The target was an opioid growth factor receptor-related protein from Alphaproteobacteria: MENTHDFIQWLFPLTEPSSAVPESPVLTEDEATAICDSVMAQCTLAAATDRIAAFYRNNDHWLKAADHNHLRITRIIRALRRLRGDEEAEAFRAAILAKVTTTGAPVGLRSRGYWMTA

The starting design was a 93-residue minibinder: SKGMENLRKDAYDLLKDLRDYMVKAEPSKKDRKDIIKALEKVDKKIKENVAPKLAKELTKYVEAIISQVKNGGPLSVTHFIWAATVYYILFLL

Computed backbone of the complex, before any changes:
């Protein structure tokens, strides 16, 4: 089974560079618009989102005060907001927060702050 | 089947190869040859393992990426998403 998290930077691209992963792709505005308007890209992003949401739902290793998955989650929320829409971004964030709440995980305020403002 | 499992494996490896190719500012002649080989391997295995009507649709994406590289053009995130689309569809089969 393929691991969607291996390609997070490429399946959830942003229009700005990543200091944490400098080789991450940077979308032009025209590319971002094209992704918004492509039914096929939307289906692919939806499938990738479902798989990564299942990954975080089924694994607990990221439920710490700090973890590099926290930055990946922020990136996913931001990419969904730009490329799919606010509703899709909010749904993914809600799933992440629900997992944190139900487990009582000690995720740091910095990570939660980034998620809430993404 | 074993053919389909090998195709899925090659399609995953293709995503890794495309990512590595796309981070290069100036891909070499060898880099272009290697990524074309990886793409053609997947293209051929789609034709061999996937029902003809669906294979035709999937190979359109792969062959469009091959054409872009052969024409000396850079690959974009859109091309990566096309390859990812092929990969995810193969897992539905």
């Amino acid at each position: 089974m393929e691991n969607t998290h291996d390609f997070i930077q490429w399946l959830f691209p942003l229009t700005e560079p990543s200091s944490a992963v400098p080789e991450s792709p940077v979308l032009t505005e025209d590319e971002a618009t094209a992704i918004c308007d492509s039914v096929m890209a939307q289906c692919t992003l939806a499938a990738a989102t479902d798989r990564i949401a299942a990954f975080y739902r089924n694994n607990d290793h990221w439920l710490k005060a700090a973890d590099h998955n926290h930055l990946r989650i922020t990136r996913i929320i931001r990419a969904l907001r730009r490329l799919r829409g606010d509703e899709e971004a909010e749904a993914f964030r809600a799933a992440i927060l629900a997992k944190v709440t139900t487990t009582g995980a000690p995720v740091g305020l910095r990570s939660r702050g980034y998620w809430m403002t993404a | 089947s074993k053919g389909m499992e090998n195709l899925r494996k090659d399609a995953y490896d293709l995503l890794k190869d495309l990512r590595d190719y796309m981070v290069k500012a100036e891909p070499s002649k060898k880099d272009r040859k290697d990524i074309i080989k990886a793409l053609e391997k997947v293209d051929k295995k789609i034709k061999e393992n996937v029902a003809p009507k669906l294979a035709k649709e999937l190979t359109k994406y792969v062959e469009a990426i091959i054409s872009q590289v052969k024409n000396g053009g850079p690959l974009s995130v859109t091309h990566f998403i096309w390859a990812a689309t092929v990969y995810y569809i193969l897992f539905l089969l």

The site was mostly helical. The binder's first helix lay against target Asp6, Phe7 and Trp10, while its fourth reached from target Phe7, Trp10 and Leu11 across to Ile35, Met40, Thr44 and Arg51. Target loop residues Pro13, Pro25 and Leu27 added a hydrophobic patch.

Every structure and binding effect described here was computed rather than measured. Each design was compared with the reference, meaning the best design up to that point.

## Design 1: Tyr12Phe and Phe80Leu

Together, Tyr12Phe and Phe80Leu left the binder's predicted hold on the target looser than at the start. Binder Tyr12 had rested against target Glu2 and Phe7 and hydrogen-bonded to Asp6, while binder Phe80 had met target Phe7, Trp10 and Leu11. The variant could not be placed reliably and was dropped. Losing the hydroxyl at 12, the ring at 80, or both may have been responsible.

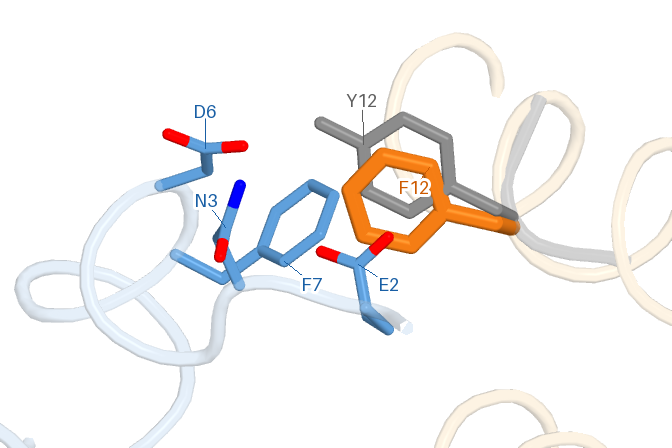
Tyr12Phe laid onto the earlier design's pose, with the old side chain gray, the new one orange, and target Glu2, Asn3, Asp6 and Phe7 blue. Here and below, any dashes link polar atoms that lie close in one sampled model; only those that persist from model to model count as bonds in the text.

## Design 2: Ile81Leu

Given Ile81Leu, the model expected essentially unaltered binding. In the binder's fourth helix, isoleucine had touched target Ile35, Ala41 and Thr44, whereas leucine kept only Ile35. A similarly sized hydrophobic side chain was apparently enough, and the reference stayed the same.

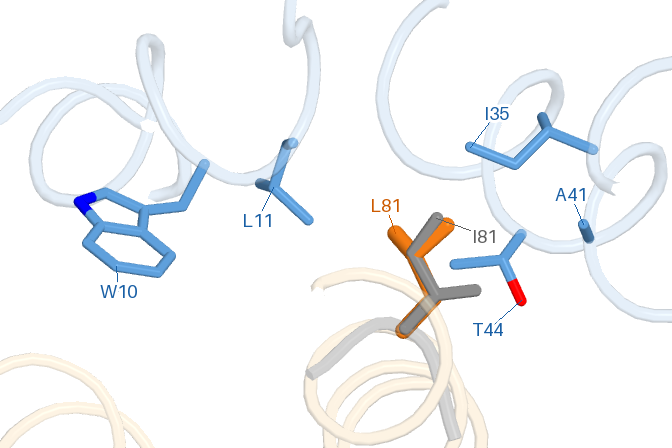
Ile81Leu among target Ile35, Ala41 and Thr44.

## Design 3: Phe80Tyr

Carrying Phe80Tyr, the binder was predicted to bind less readily. The mutation added a hydroxyl to the ring that had nestled against target Phe7, Trp10 and Leu11. No trustworthy pose emerged, but burying a polar group among hydrophobic side chains was a plausible cost. The binder kept Phe80.

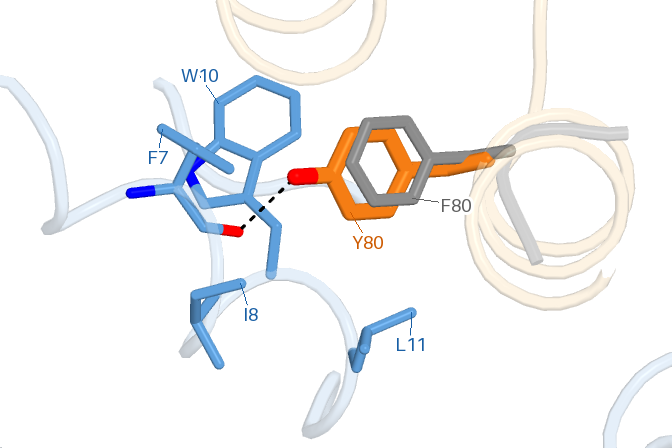
Phe80Tyr beside target Phe7, Ile8, Trp10 and Leu11.

## Design 4: Leu15Lys

Here was the deal with Leu15Lys: predicted binding was far worse. Leu15, in the binder's first helix, had leaned on target Phe7. The new arrangement was uncertain, though a charged amine probably made a poor substitute for hydrocarbon in that spot. Leucine stayed.

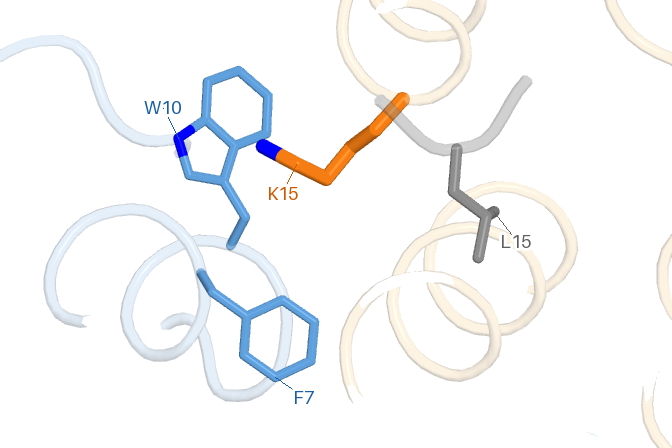
Leu15Lys near target Phe7 and Trp10.

## Design 5: Arg19Phe and Tyr87His

Arg19Phe with Tyr87His left the modelled grip far looser than the reference's. Binder Arg19 had hydrogen-bonded to the backbone of target Asp6 and lain along Phe7 and Trp10, while binder Tyr87 had touched target Glu2. Phenylalanine cannot donate that bond, but with paired changes and no dependable pose, the blame could not be assigned. Neither was kept.

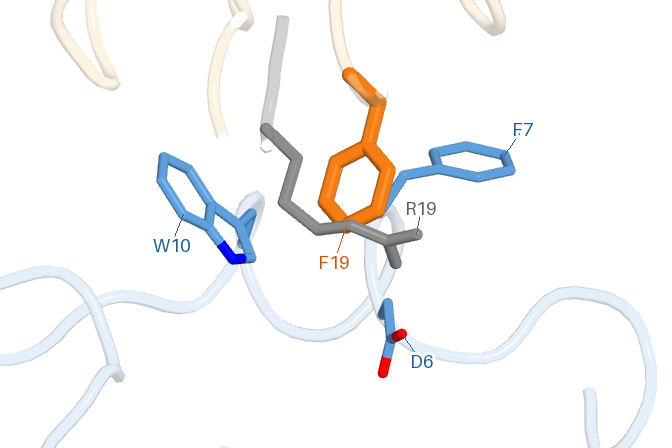
Arg19Phe with target Asp6, Phe7 and Trp10.

## Design 6: Arg19Lys

For Arg19Lys, the model expected much the same binding. Lysine stayed against target Trp10 but gave up Phe7 and the bond to the Asp6 backbone. Elsewhere, binder Phe91 settled against target Arg51. The hydrogen bond thus seemed dispensable, at least with a long, positively charged replacement. The reference retained arginine.

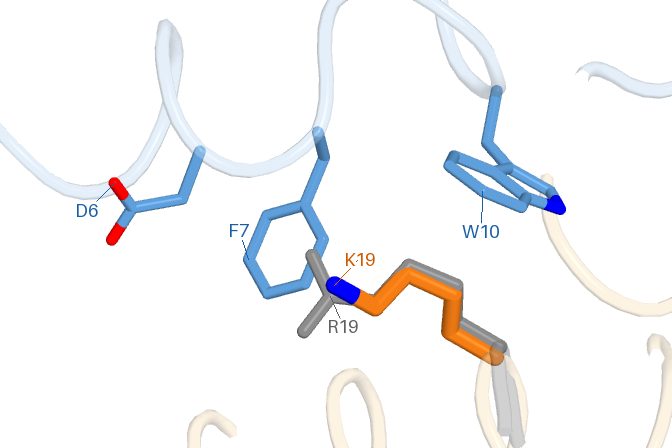
Arg19Lys alongside target Asp6, Phe7 and Trp10.

## Design 7: Met22Trp

With Met22Trp in place, the binder was expected to engage the target less readily. Methionine, in the first helix, had offered a flexible side chain to target Trp10. A bulky, rigid indole may not have fitted there, although the model gave no firm pose to confirm this. The mutation was set aside.

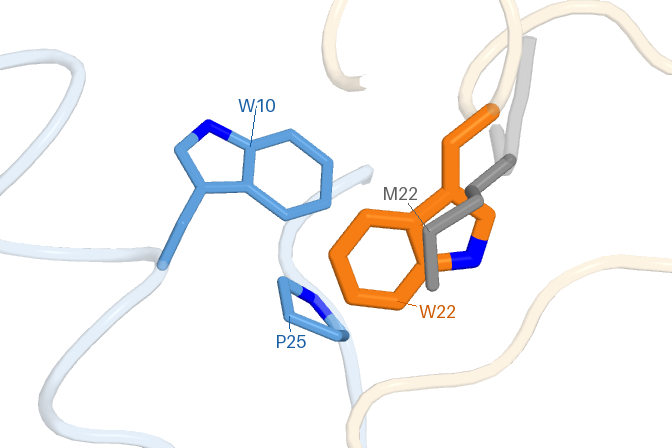
Met22Trp near target Trp10 and Pro25.

## Design 8: Tyr12Asn and Ser76His

The verdict on Tyr12Asn plus Ser76His was far worse predicted binding. Asparagine lacked the ring and reach with which binder Tyr12 had met target Phe7 and Asp6. Ser76, in a binder loop, had only grazed target Glu31. That made position 12 the likelier culprit, but neither mutation was tested alone and the pose was unreliable. Both were dropped.

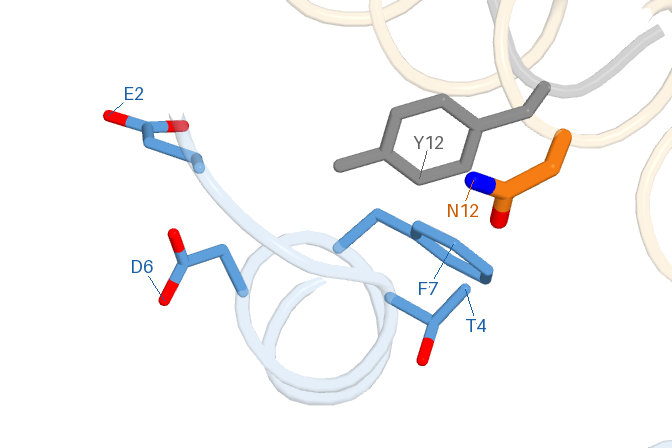
Tyr12Asn with target Glu2, Thr4, Asp6 and Phe7.

## Design 9: Lys16Thr

Lys16Thr left the predicted hold about as it was. In the binder's first helix, lysine had lain against target Phe7, which the shorter threonine scarcely reached. Binder Phe91 meanwhile gained contact with target Arg51. The lysine's packing appeared to matter little, and the reference was unchanged.

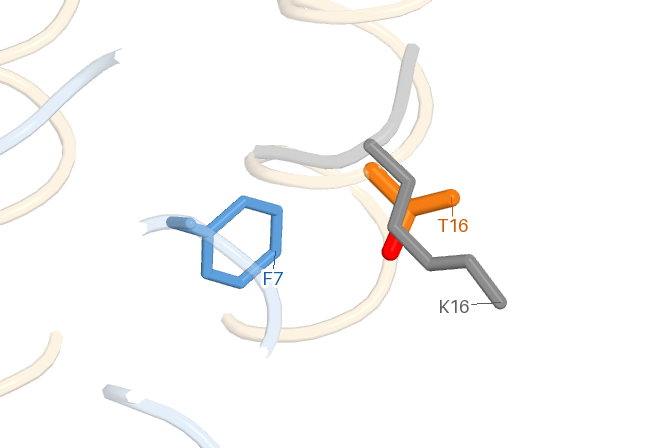
Lys16Thr beside target Phe7.

## Design 10: Phe91Leu

Given Phe91Leu, the model expected improved binding. Near the end of the binder's fourth helix, phenylalanine had merely brushed target Met1, Glu2 and Arg51. Leucine packed against Arg51, perhaps because a smaller, branched side chain fitted more easily along the arginine's hydrocarbon stem. This design became the reference.

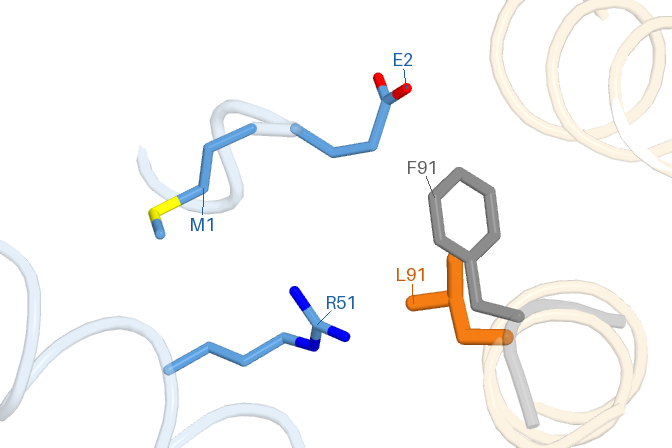
Phe91Leu near target Met1, Glu2 and Arg51.

## Design 11: Arg19Leu

Bearing Arg19Leu, the binder was now predicted to bind far less readily. Leucine still touched target Phe7 and Trp10, and binder Val77 gained contact with that tryptophan, but the bond to the target's Asp6 backbone disappeared. Lysine had lost the same bond harmlessly, so the contacts alone did not explain the drop. Positive charge or length may have been what counted. Arginine stayed.

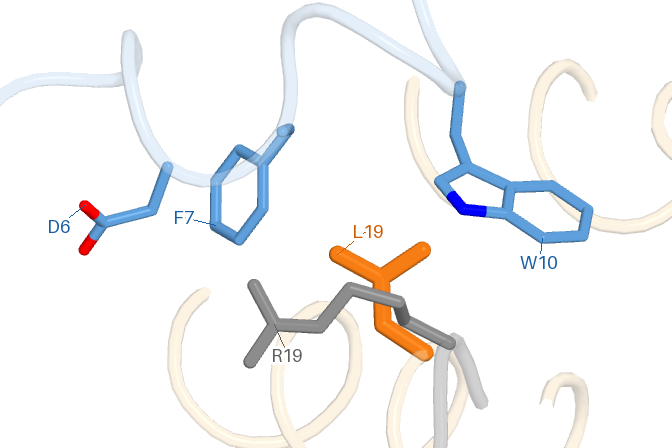
Arg19Leu with target Asp6, Phe7 and Trp10.

## Design 12: Leu15Glu

As for Leu15Glu, it bound far worse in the prediction and was discarded. A carboxylate replaced the hydrocarbon that had met target Phe7, and no convincing pose resulted. Since both charges had now fared badly, binder position 15 most likely needed a hydrophobic side chain.

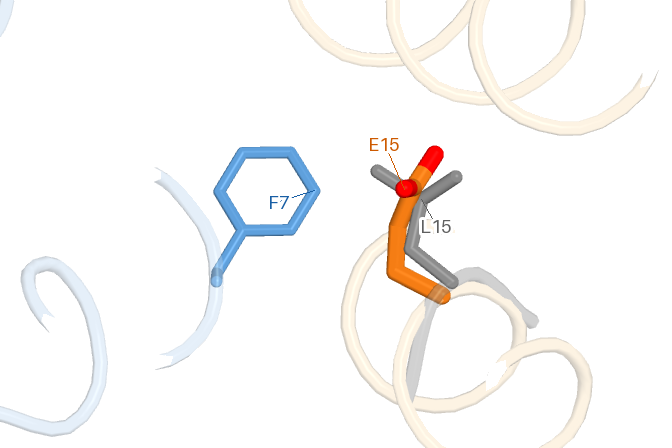
Leu15Glu beside target Phe7.

## Design 13: Val23Ala

Val23Ala left the computed hold roughly level with the reference's. Valine, in the first helix, had touched target Trp10 and Glu23, while alanine reached only Glu23. Binder Leu91 also slipped away from target Arg51. Neither lost contact seemed essential, and the reference kept valine.

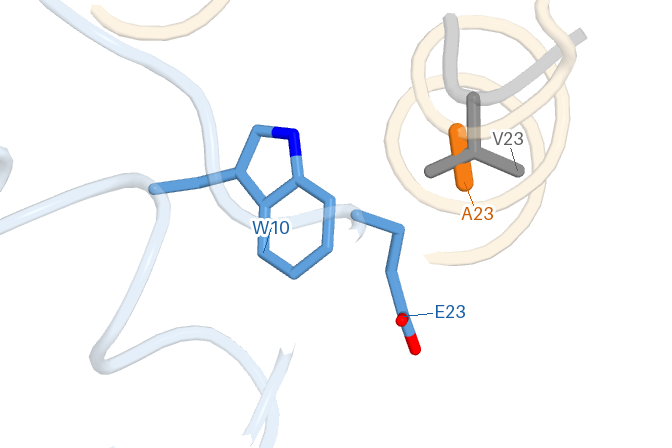
Val23Ala near target Trp10 and Glu23.

## Design 14: Ser76Thr and Tyr88Phe

Given Ser76Thr and Tyr88Phe, the model expected stronger binding, and both entered the reference. Binder Thr76 hydrogen-bonded to target Glu31, which serine had hardly reached. In the fourth helix, Phe88 gave up tyrosine's bond to target Thr4, stayed against Thr44, Ala47, Ala48 and Arg51, and added Leu11.

Other contacts shifted too. Binder Tyr12, Ala84 and Tyr87 picked up target Thr4, Leu11 and Phe7, respectively. Binder Lys16 and Arg19 left target Phe7, and binder Leu91 left target Arg51. The gain could have come from either mutation or both.

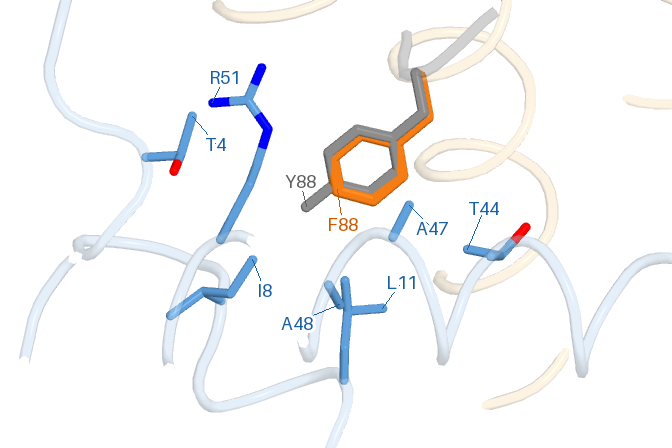
Tyr88Phe among target Thr4, Leu11, Thr44, Ala47, Ala48 and Arg51.

## Design 15: Thr85Gly

With Thr85Gly, the binder was predicted to bind far more readily, making this the new reference. Threonine, in the fourth helix, had pressed against target Met40 and hydrogen-bonded to Thr44, whereas glycine only skimmed them. Binder Trp82 gained a hydrogen bond to target Ser38, and binder Lys16 and Arg19 returned to target Phe7. In exchange, binder Tyr12 lost target Thr4 and a bond to the Asn3 backbone, and binder Thr76 lost its bond to target Glu31.

Glycine usually destabilizes helices, and the local contacts did not explain the gain. Removing the side chain may have let the whole binder seat itself better.

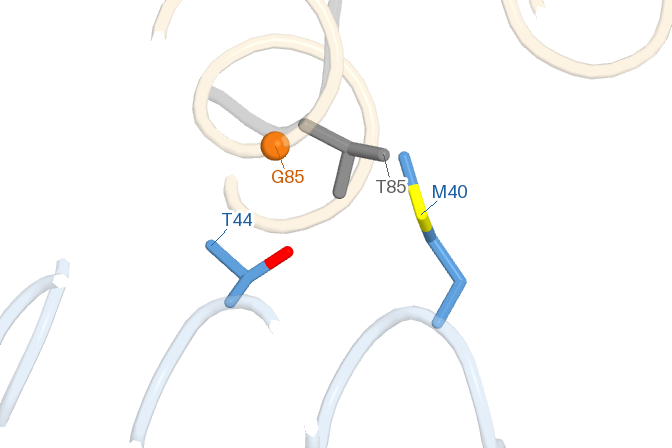
Thr85Gly beside target Met40 and Thr44.

## Design 16: Phe80Arg

Here was the story with Phe80Arg: modelled binding was far worse. The binder traded the ring that had met target Phe7, Trp10 and Leu11 for a long, charged side chain, and could no longer be placed with confidence. Stripping water from a charge in such hydrophobic surroundings was probably too costly. Phenylalanine stayed.

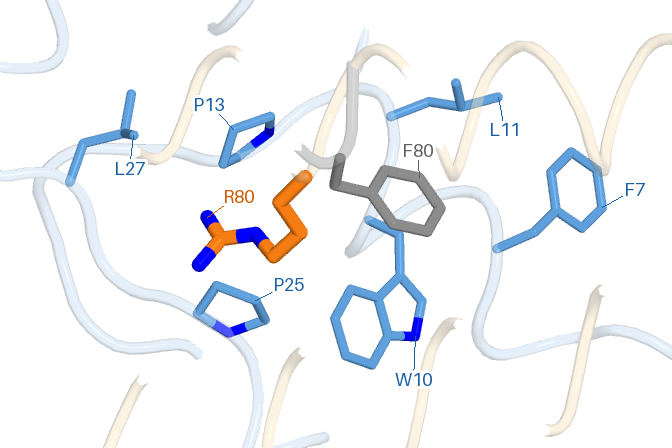
Phe80Arg with target Phe7, Trp10, Leu11, Pro13, Pro25 and Leu27.

## Design 17: Val86Ile

Val86Ile left the predicted grip much as it was. Both side chains made only glancing contact with target Met40 from the binder's fourth helix, so the extra carbon seemingly had little to do. The mutation was not carried forward.

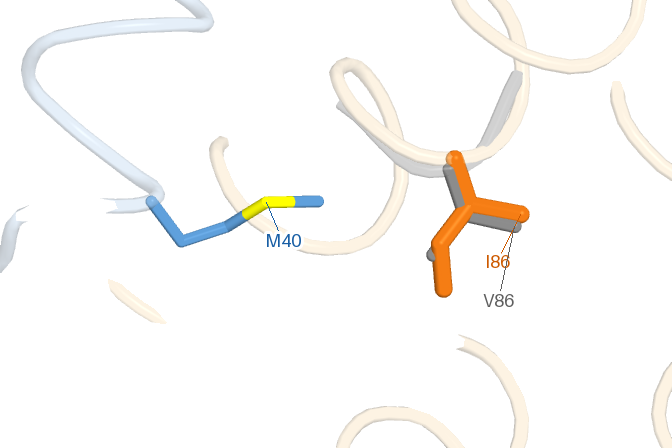
Val86Ile near target Met40.

## Design 18: Phe80Tyr

Given Phe80Tyr on the updated reference, the model expected diminished binding. Tyrosine kept target Trp10 and Leu11 but lost Phe7. Binder Tyr12 and Arg19 lost their hydrogen bonds to target Asp6, and binder Lys16 left target Phe7, although binder Phe88 gained target Leu11. The added hydroxyl seemed to disturb the first helix's fit as well as its own. The reference kept phenylalanine.

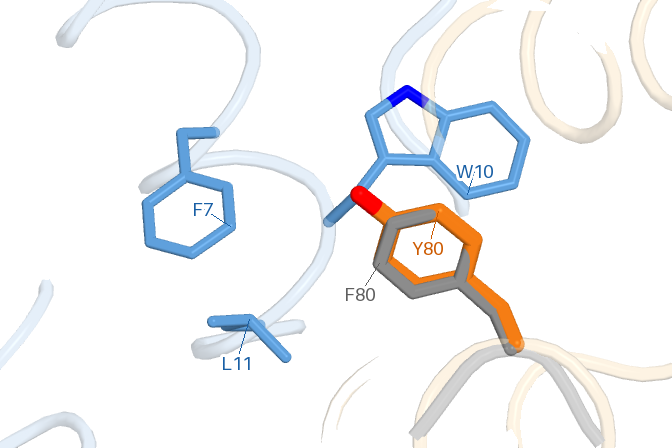
Phe80Tyr alongside target Phe7, Trp10 and Leu11.

## Design 19: Val77Leu and Phe88Tyr

Carrying Val77Leu and Phe88Tyr, the binder was predicted to bind more readily, and both were kept. At the start of its fourth helix, Leu77 retained valine's contacts with target Pro13, Pro25 and Leu27, reached Trp10 and Glu31, and hydrogen-bonded to Glu31 through its own backbone. Binder Tyr88 recovered the bond to target Thr4 but lost Ala47, while binder Ile81 gained target Leu45. Leucine's longer reach, the restored hydroxyl, or both may have helped.

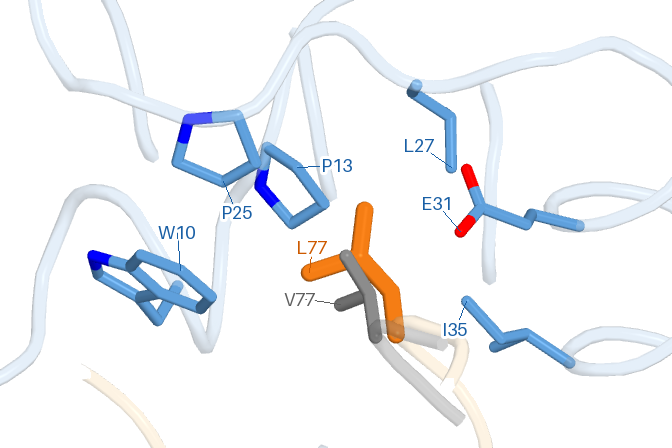
Val77Leu among target Trp10, Pro13, Pro25, Leu27 and Glu31.

## What the predictions favored

Design 19 was the best overall, with predicted binding far better than at the start. It carried Ser76Thr, Val77Leu, Thr85Gly and Phe91Leu: SKGMENLRKDAYDLLKDLRDYMVKAEPSKKDRKDIIKALEKVDKKIKENVAPKLAKELTKYVEAIISQVKNGGPLTLTHFIWAAGVYYILLLL

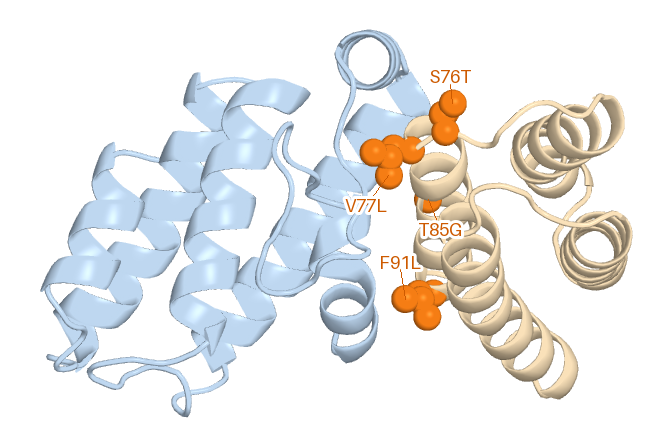
The final complex, with the target pale blue, the binder pale orange, and side chains that differ from the start shown as orange spheres.

The predictions favored a binder that surrounded target Phe7 and Trp10 with well-fitted hydrophobic side chains: binder Phe80, Leu15 and the flexible Met22. Beside them, they favored a long, positive residue at binder position 19, either arginine or lysine. Binder Tyr12 also appeared valuable against target Asp6 and Phe7, though it was only changed alongside other residues.

Along the binder's fourth helix, smaller was sometimes better, with glycine preferred to threonine at 85 and leucine to phenylalanine at 91. Position 81 accepted isoleucine or leucine against target Ile35, and 88 presented an aromatic ring to target Thr44, Ala48 and Arg51. Binder Thr76 and Leu77 belonged to favored pairs, but their separate worth remained unresolved. Positions 16, 23 and 86 tolerated the mutations tried.

The changes to avoid in the binder, by these predictions, were a charge at 15, a hydroxyl or positive charge at 80, a purely hydrophobic residue at 19, and tryptophan's bulk at 22.